Engineer: How does an antibody hold a patch where greasy aromatic side chains sit beside an acid and a base, and where a strand offers its backbone for pairing? The target is YopN chaperone SycN-like protein from Hahella, possibly just one domain of it. The binder is an antibody Fv, VH plus VL.
Target sequence: MMQDAAVHLTITEFLQQLGFADFIWRGEPLTLAFERSGTLMIEPHEQGLLLVRLQEISEYDCADLIPKALRAVHYDQPLPLRAHTGMKGASQLAFIVALSRQQLSIAGLNEALGVLDYLHQQLNQ
Starting design: VH: EVQLVESGGGLIQPGGSLRLSCAASGFTVKNNLVSWVRQAPGKGLEWVSVIAKKGAAIYADSVKGRFTISRDNSKNTLYLQMSSLRAEDTAVYYCARSEKRALAYWGQGTMVTVSS VL: DIQMTQSPFTLSASVGDRVTITCRASQSIGNYLNWYQQKPGKAPKLLIYAASKLASGVPSRFSGSESGTDFTLTISSLQPEDFATYYCQQTFVTPRTFGQGTKVEIK

In silico complex, binder last:
């Protein structure tokens, strides 16, 4: 169970910065939808958090986009955080960043979100 | 005076789409937490969705992927775009403004009926 | 999800009676509980927030209390305008779930 008070406080502060002023995060899986940026999932896992960005892709674009995504997350890319990619279902491409407990601060969270935004932009070129 | 007025309800077939509006006055939608809450006939209340100040939204699992909350700040109006509608989505839909973790201000609701 | 179980489901009472409605949370929720009143054909109205604090304009005959995971709404002397359905709601975690309601009727 995600019982770490510091982790809970960090995510609660993040929600407050987004404008969810009267919400407190207590370790439940959370899905946030953004108007232009798709969906962000925040999920606890044994050693910290998973941040998953989901974006809808068309069936006709898969042949181009999946290799680009695999290339963009390749371990030799100069990313400040390790990222992963995969498909959720038939039509949602995921980018995933895992944060350890030591990396979990507002600054670490914003860096992870920046990586996810950068990866998203790489697919739109 | 704070007011919320919902509109856009009606009769729709399963699988259809419908957009609800919530016109606000006496406060700005942009600066407040405003939610959709629904009530099936003869049943209790169910929270549906909330949109935050910077435009991020949270949805109930029962509507995730089918409903989209949005707003037009120039019209001070909240929207709920509903798609892939099901019979269990039949309800009165209310918009409500949060204050101190409570839904302190409610509209009068708009009825959505999804009938095969 | 946190389940909110209200009892009784329906309550018959006379004007002047002391009425007590109970709401039980499936886990600890602190004082993050609200009570709403709903009359037929109308939107809900906030009565009590933070388990025990009266909302603006709510008569003092309404009160709320908590003991562990049990929450109580009390109407000290039922008035004709108090015949309605009452809902509790937890705001401890998302989703902010409601109880199923308690209808207060004339006996």
């Amino acid at each position: 169970m995600m019982q770490d008070a510091a982790v809970h406080l960090t995510i609660t502060e993040f929600l407050q910065q987004l404008g969810f002023a009267d919400f407190i995060w207590r370790g439940e899986p959370l899905t946030l939808a953004f108007e232009r940026s798709g969906t962000l999932m925040i999920e606890p896992h044994e050693q910290g958090l998973l941040l998953v960005r989901l974006q809808e892709i068309s069936e006709y674009d898969c042949a181009d986009l999946i290799p680009k995504a695999l290339r963009a997350v390749h371990y030799d890319q100069p990313l400040p955080l390790r990222a992963h990619t995969g498909m959720k279902g038939a039509s949602q491409l995921a980018f995933i960043v895992a944060l350890s407990r030591q990396q979990l601060s507002i600054a670490g969270l914003n860096e992870a979100l920046g990586v996810l935004d950068y990866l998203h932009q790489q697919l739109n070129q | 005076e704070v007011q919320l007025v919902e509109s856009g309800g009606g009769l729709i077939q399963p699988g259809g789409s419908l957009r609800l509006s919530c016109a606000a006055s006496g406060f700005t939608v942009k600066n407040n937490l405003v939610s959709w809450v629904r009530q099936a006939p003869g049943k209790g209340l169910e929270w549906v969705s909330v949109i935050a100040k910077k435009g991020a939204a949270i949805y109930a699992d029962s509507v995730k992927g089918r409903f989209t909350i949005s707003r037009d700040n120039s019209k001070n109006t909240l929207y709920l775009q509903m798609s892939s509608l099901r019979a269990e989505d039949t309800a009165v839909y209310y918009c409500a403004r949060s204050e101190k973790r409570a839904l302190a201000y409610w509209g009068q609701g708009t009825m959505v009926t999804v009938s095969s | 999800d946190i389940q909110m179980t209200q009892s009784p489901f329906t309550l018959s009472a006379s004007v002047g009676d002391r009425v007590t409605i109970t709401c039980r949370a499936s886990q600890s929720i602190g004082n993050y509980l609200n009570w709403y009143q709903q009359k037929p054909g109308k939107a809900p109205k906030l009565l009590i927030y933070a388990a025990s604090k009266l909302a603006s304009g709510v008569p003092s005959r309404f009160s709320g209390s908590e003991s562990g995971t049990d929450f109580t709404l009390t109407i000290s002397s039922l008035q004709p305008e108090d015949f309605a359905t009452y809902y509790c709601q937890q705001t401890f975690v998302t989703p902010r779930t409601f109880g199923q309601g308690t209808k207060v009727e004339i006996k």

Analyst: Both the structures and the verdicts here are computed, not measured: each call on binding is a prediction that rests on how a modelled interface is rated. Numbers run sequentially along each chain.

In the starting model, the target's F20, F23 and F34 form the aromatic part of the site, with L18, L30 and L32 nearby. VH covers most of this with L33 in CDR-H1 and A52, A56 and I58 in CDR-H2. VH A57 pairs backbone to backbone with the target's A33. The acid is the target's D22, held by VH R101 and VL R96. The base is the target's R26, which lies against VL F92 and V93.

Engineer: Take VH A56->V plus VL R96->N. A56, in CDR-H2, touches the target's F20 and F34. R96, in CDR-L3, hydrogen-bonds and salt-bridges to D22 and rests on F23. Does this variant bind more tightly or more loosely than the best design so far?

Analyst: More loosely, by prediction, so the starting design stays. V56 reaches further than alanine did, adding the target's L18 and L32. N96 keeps no steady contact with the target. A likely reason is the lost charge pairing with D22, though two mutations came together and this variant can't separate them.

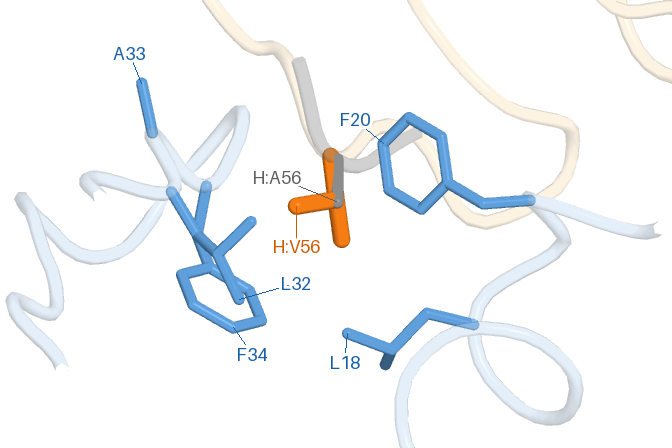
The VH A56->V mutation beside the target's L18, F20, L32, A33 and F34, with the old side chain in gray, the new one in orange and the target in blue. The close-ups each come from a single predicted structure, whose polar contacts are dashed; the description keeps to bonds found in a majority of the models.

Engineer: Next, VH A52->N plus VH R101->Y. A52 sits in CDR-H2 against the target's G19 and F20. R101, in CDR-H3, packs against D22 and hydrogen-bonds to it through both its backbone and its side chain. Is this a gain-of-affinity pair?

Analyst: No, predicted affinity drops by a large margin, and the starting design stays. The model can't place this variant with any confidence, so there are no new contacts to read and no basis for blaming one mutation over the other.

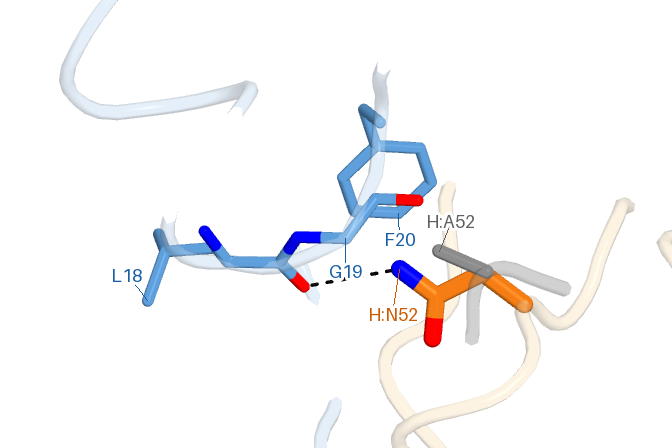
The VH A52->N mutation beside the target's L18, G19 and F20.

Engineer: Now VL R96->L alone, at the CDR-L3 arginine that holds D22 and rests on F23. Does predicted binding go down?

Analyst: Yes, a long way down, and R96 is kept. Again the model finds no reliable placement. Since this is a single mutation, the loss belongs to it. Leucine has neither the charge nor the hydrogen-bonding groups to answer D22, which is the probable reason.

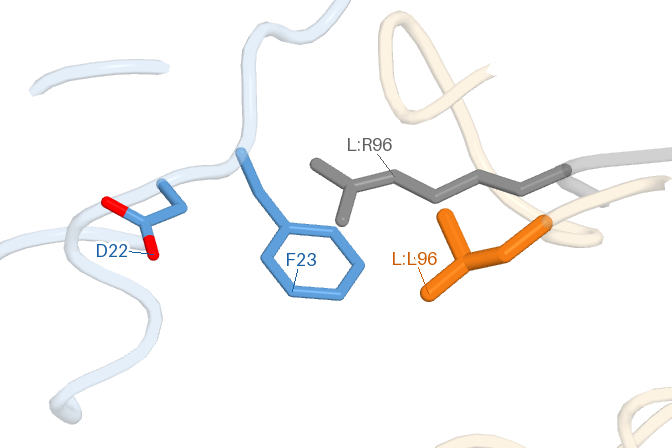
The VL R96->L mutation beside the target's D22 and F23.

Engineer: VH L33->Q, then. L33 is in CDR-H1 and packs against F20 and F23 of the target. Is binding gained or reduced?

Analyst: Reduced, and heavily, in the prediction; L33 stays. Q33 makes only marginal contact with the target's G19, F20 and A21, and F23 is lost. VL R96 also loses its salt bridge with D22, while VH R71 gains one with E35. The probable cause is a polar side chain in a spot lined with aromatic rings.

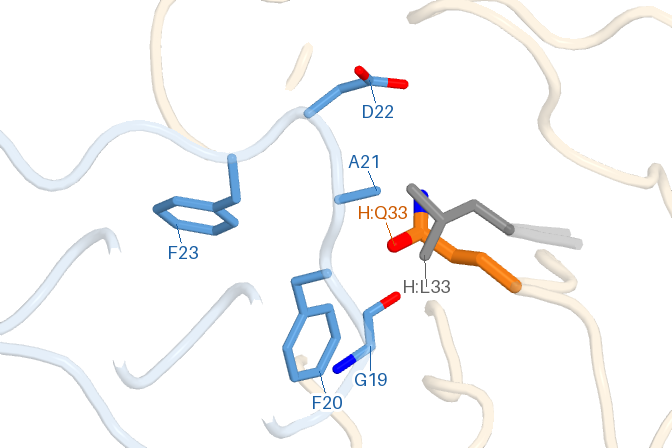
The VH L33->Q mutation beside the target's G19, F20, A21, D22 and F23.

Engineer: VH A57->Y plus VH R101->W. A57 in CDR-H2 pairs backbone to backbone with the target's A33, and R101 in CDR-H3 grips D22 as before. Tighter or looser than the best design so far?

Analyst: Looser, according to the prediction, and neither mutation is carried forward. Y57 keeps the backbone pairing and adds contact with A33 and F34. W101 still packs against D22 but loses both of R101's hydrogen bonds, and the salt bridge from VL R96 to D22 goes too. Weaker hold on D22 may be the reason, but the two mutations remain entangled.

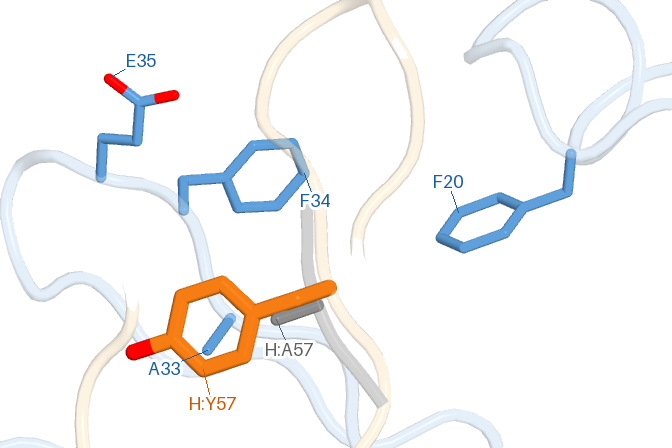
The VH A57->Y mutation beside the target's F20, A33, F34 and E35.

Engineer: VH A52->I plus VH R101->L: the CDR-H2 alanine on G19 and F20 again, together with the CDR-H3 arginine on D22. Does affinity improve?

Analyst: No, it is predicted to fall sharply, so both original residues remain. The model has no dependable placement for this variant. Nothing in the contacts explains the loss or assigns it to either position.

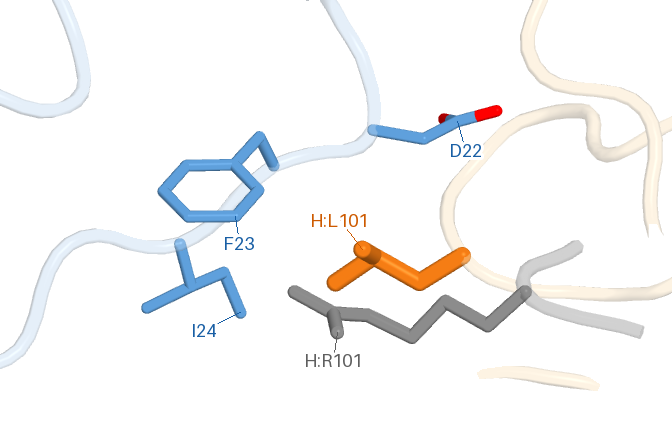
The VH R101->L mutation beside the target's D22, F23 and I24.

Engineer: VH A56->N plus VL T94->M. A56 touches F20 and F34 from CDR-H2. T94, in CDR-L3, only grazes the target's F23 and E28. Does predicted binding go down?

Analyst: It does, by a wide margin, and the starting design still leads. No trustworthy interface is modelled. Asparagine's polarity suits the nonpolar surroundings of position 56 poorly, which may contribute, but the methionine hasn't been tested on its own.

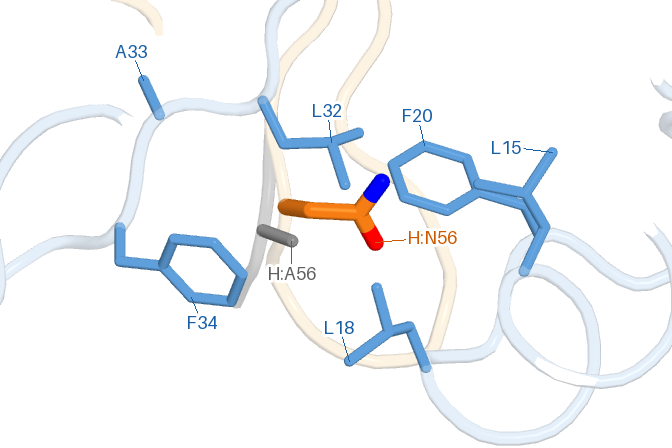
The VH A56->N mutation, laid onto the earlier design's pose, beside the target's L15, L18, F20, L32, A33 and F34.

Engineer: VH A52->S plus VH A56->V, both in CDR-H2. A52 rests on G19 and F20, A56 on F20 and F34. Is binding gained or reduced?

Analyst: Gained, and by a large step in the prediction. This becomes the best design so far, and S52 and V56 are carried forward. S52 keeps G19 and F20 and adds a side-chain hydrogen bond to the backbone of L18. V56 touches L18, F20, L32 and F34. The likely reason is one new polar contact plus more nonpolar surface, but the shares can't be divided. V56 made the same contacts earlier, alongside VL N96, in a variant that ranked worse.

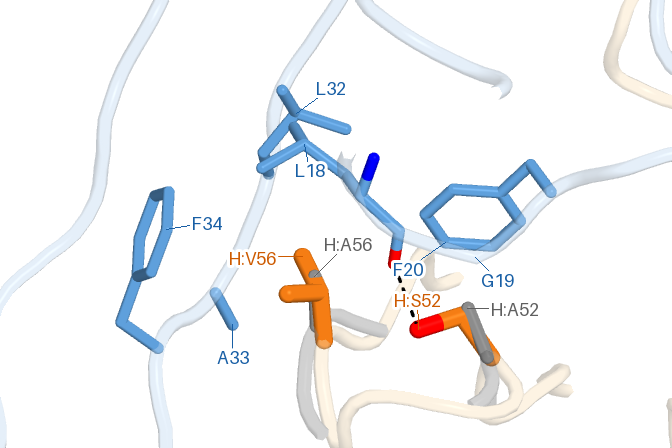
The VH A56->V and A52->S mutations beside the target's L18, G19, F20, L32, A33 and F34.

Engineer: From that design, VH V50->I plus VH S52->E. V50, at the start of CDR-H2, lies at the margin of F20 and F23. S52 bonds to the backbone of L18 and packs against G19 and F20. Tighter or looser?

Analyst: Much looser, by prediction, so V50 and S52 stay. The variant gets no reliable placement. Glutamate is larger than serine and brings a negative charge to a largely nonpolar spot, a plausible cause, though V50->I is present as well.

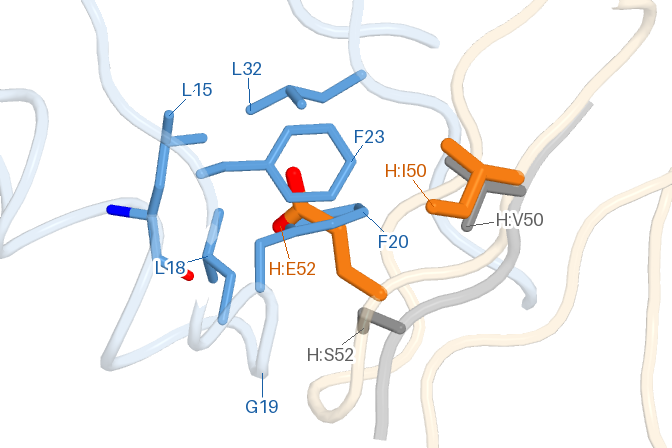
The VH S52->E and V50->I mutations, laid onto the earlier design's pose, beside the target's L15, L18, G19, F20, F23 and L32.

Engineer: VH L33->S plus VH S52->D. L33 packs against F20 and F23, and S52 holds L18, G19 and F20. Is this a gain-of-affinity pair?

Analyst: No, a severe loss is predicted, and both residues are kept. With no credible interface to inspect, the damage can't be split. L33->S does remove nonpolar surface, as L33->Q did, so it may share the blame.

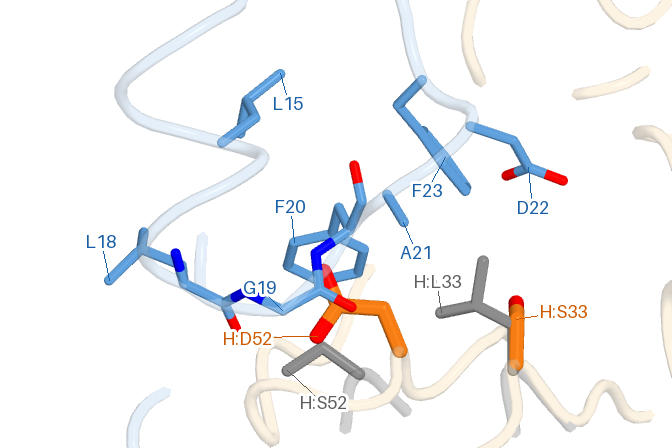
The VH L33->S and S52->D mutations, laid onto the earlier design's pose, beside the target's L15, L18, G19, F20, A21, D22 and F23.

Engineer: VH R101->W by itself. In the current design R101 bonds to D22 through backbone and side chain, and packs against D22 and I24. Does predicted binding go down after this mutation?

Analyst: No, it goes up, clearly though not hugely. W101 is carried forward. It keeps the backbone hydrogen bond to D22, makes a side-chain hydrogen bond to D22, and packs against D22, F23 and I24. Tryptophan's broad aromatic surface is the likely advantage. The same residue sat in a losing variant with A57->Y, but there it lacked these hydrogen bonds and the background was different.

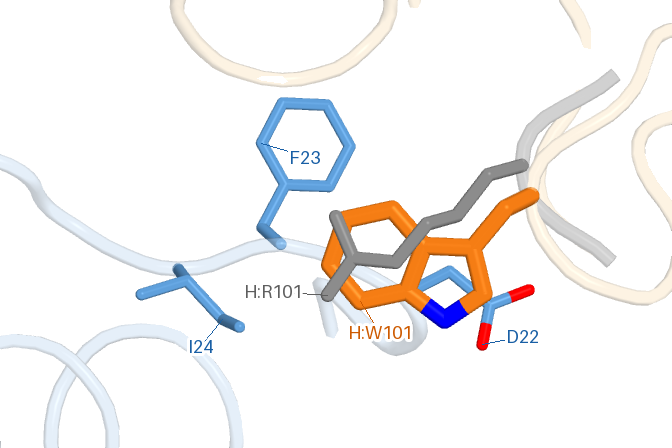
The VH R101->W mutation beside the target's D22, F23 and I24.

Engineer: VH S52->L plus VL F92->I. S52 has its bond to L18 and its packing on G19 and F20. F92, in CDR-L3, packs against R26 and bonds to it through its backbone. Gained or reduced?

Analyst: Reduced, drastically, in the prediction; S52 and F92 stay. The model settles on no firm placement. Leucine can't make serine's side-chain hydrogen bond, a possible factor, but the contribution of F92->I is unknown.

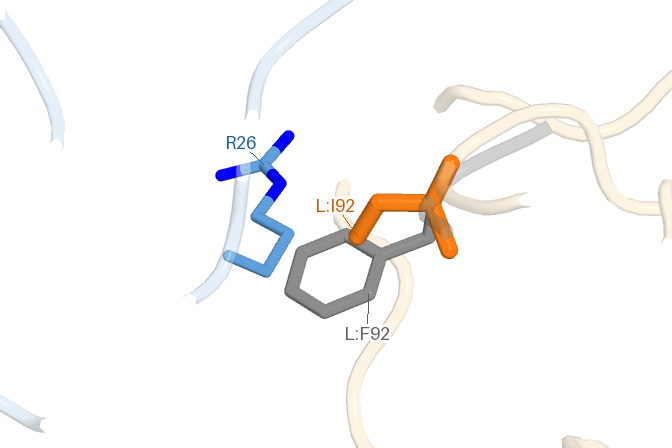
The VL F92->I mutation, laid onto the earlier design's pose, beside the target's R26.

Engineer: VL F92->R alone, at that same contact with R26. Tighter or looser than the best design so far?

Analyst: Far looser, as predicted, so F92 remains. R92 still packs against the target's R26 but loses the backbone hydrogen bond. The probable reason is simple: two positive charges now sit close together.

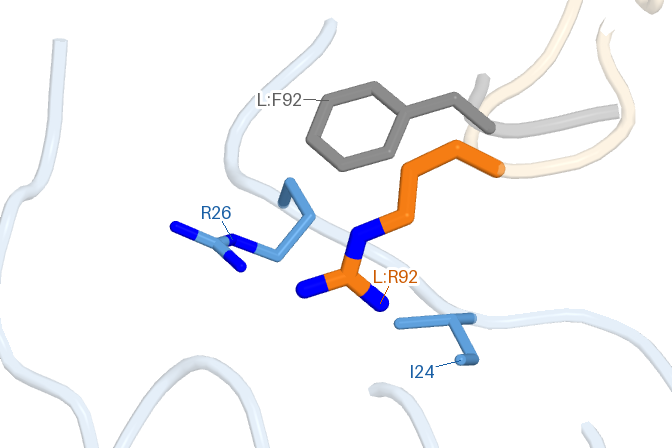
The VL F92->R mutation beside the target's I24 and R26.

Engineer: VH K53->T plus VL F92->G. K53, in CDR-H2, pairs backbone to backbone with G19 and packs against it. F92 packs against R26 and bonds to it through its backbone. Does affinity improve?

Analyst: Yes, a plain improvement is predicted, and both mutations are carried forward. T53 keeps the backbone pairing and adds a side-chain hydrogen bond to the backbone of G19. G92 has only faint contact with I24 and R26. Elsewhere in VL, S28 now hydrogen-bonds to R26, and the backbone of T94 bonds to E28. The new polar contacts may outweigh what F92 gave up, but neither mutation can take sole credit.

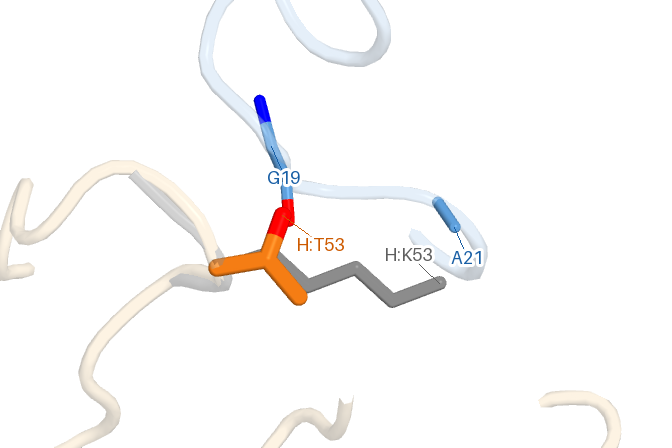
The VH K53->T mutation beside the target's G19 and A21.

Engineer: VH V50->I alone. V50 now packs against F23. Does predicted binding go down?

Analyst: No, it stays about level, so V50 is kept. I50 also packs against F23, while VH L33 loses its contact there. Both side chains are nonpolar and close in size, which fits a neutral result. It also makes S52->E the stronger suspect in the earlier variant that paired the two, allowing for the changed background.

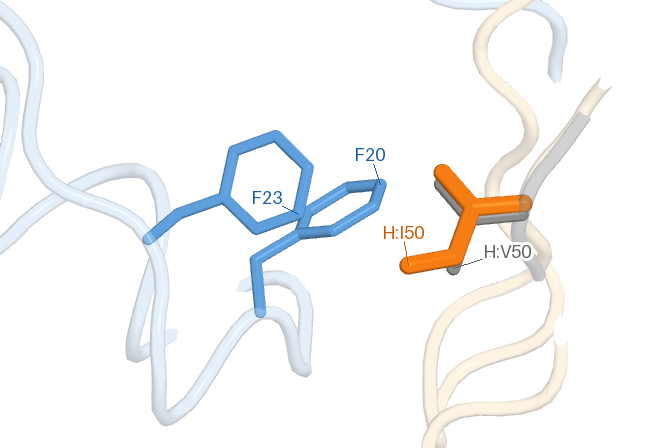
The VH V50->I mutation beside the target's F20 and F23.

Engineer: VL I29->V, in CDR-L1, where I29 has only slight contact with R26. Is binding gained or reduced?

Analyst: Neither; the prediction is about the same, and I29 stays. V29 has the same slight contact with R26. A small nonpolar trim at the edge of the interface probably has little to disturb.

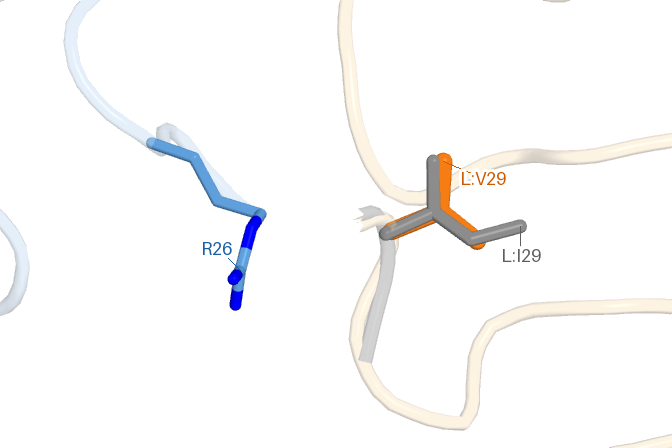
The VL I29->V mutation beside the target's R26.

Engineer: Where does that leave the design?

Analyst: The overall best is the starting design with VH A52->S, K53->T, A56->V and R101->W, plus VL F92->G. It is predicted to bind far more tightly than the start, with a confidently modelled interface. Whether it really binds is unknown.
Final design: VH: EVQLVESGGGLIQPGGSLRLSCAASGFTVKNNLVSWVRQAPGKGLEWVSVISTKGVAIYADSVKGRFTISRDNSKNTLYLQMSSLRAEDTAVYYCARSEKWALAYWGQGTMVTVSS VL: DIQMTQSPFTLSASVGDRVTITCRASQSIGNYLNWYQQKPGKAPKLLIYAASKLASGVPSRFSGSESGTDFTLTISSLQPEDFATYYCQQTGVTPRTFGQGTKVEIK

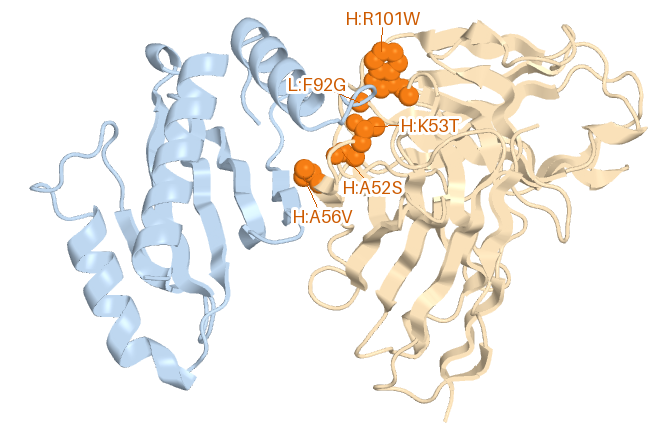
The whole final complex, with the target in pale blue, the binder in pale orange and the side chains that differ from the start as orange spheres.

Engineer: So what does this target want from a binder?

Analyst: The predictions favor a nonpolar VH core over the target's phenylalanines. Keep leucine at VH 33: glutamine alone is heavily penalised, and serine fails in a pair. Valine at VH 56 touches F20 and F34, but its benefit was never isolated. Valine or isoleucine serves at VH 50.

At VH 52 they favor a small side chain. Serine, which can bond to L18's backbone, appears in the large gain, while asparagine, isoleucine, glutamate, aspartate and leucine all appear in large losses, each with a partner mutation. Threonine at VH 53 adds a bond to G19's backbone, though its gain is shared with VL G92.

Around D22, keep arginine at VL 96, since leucine alone is costly. Tryptophan at VH 101 is favored in the improved background; tyrosine and leucine were tried only in losing pairs. Near R26, avoid a positive charge at VL 92. Glycine is tolerated there, with VL S28 bonding to R26 instead. Finally, preserve the backbone pairing between VH A57 and the target's A33, which persists in the final model.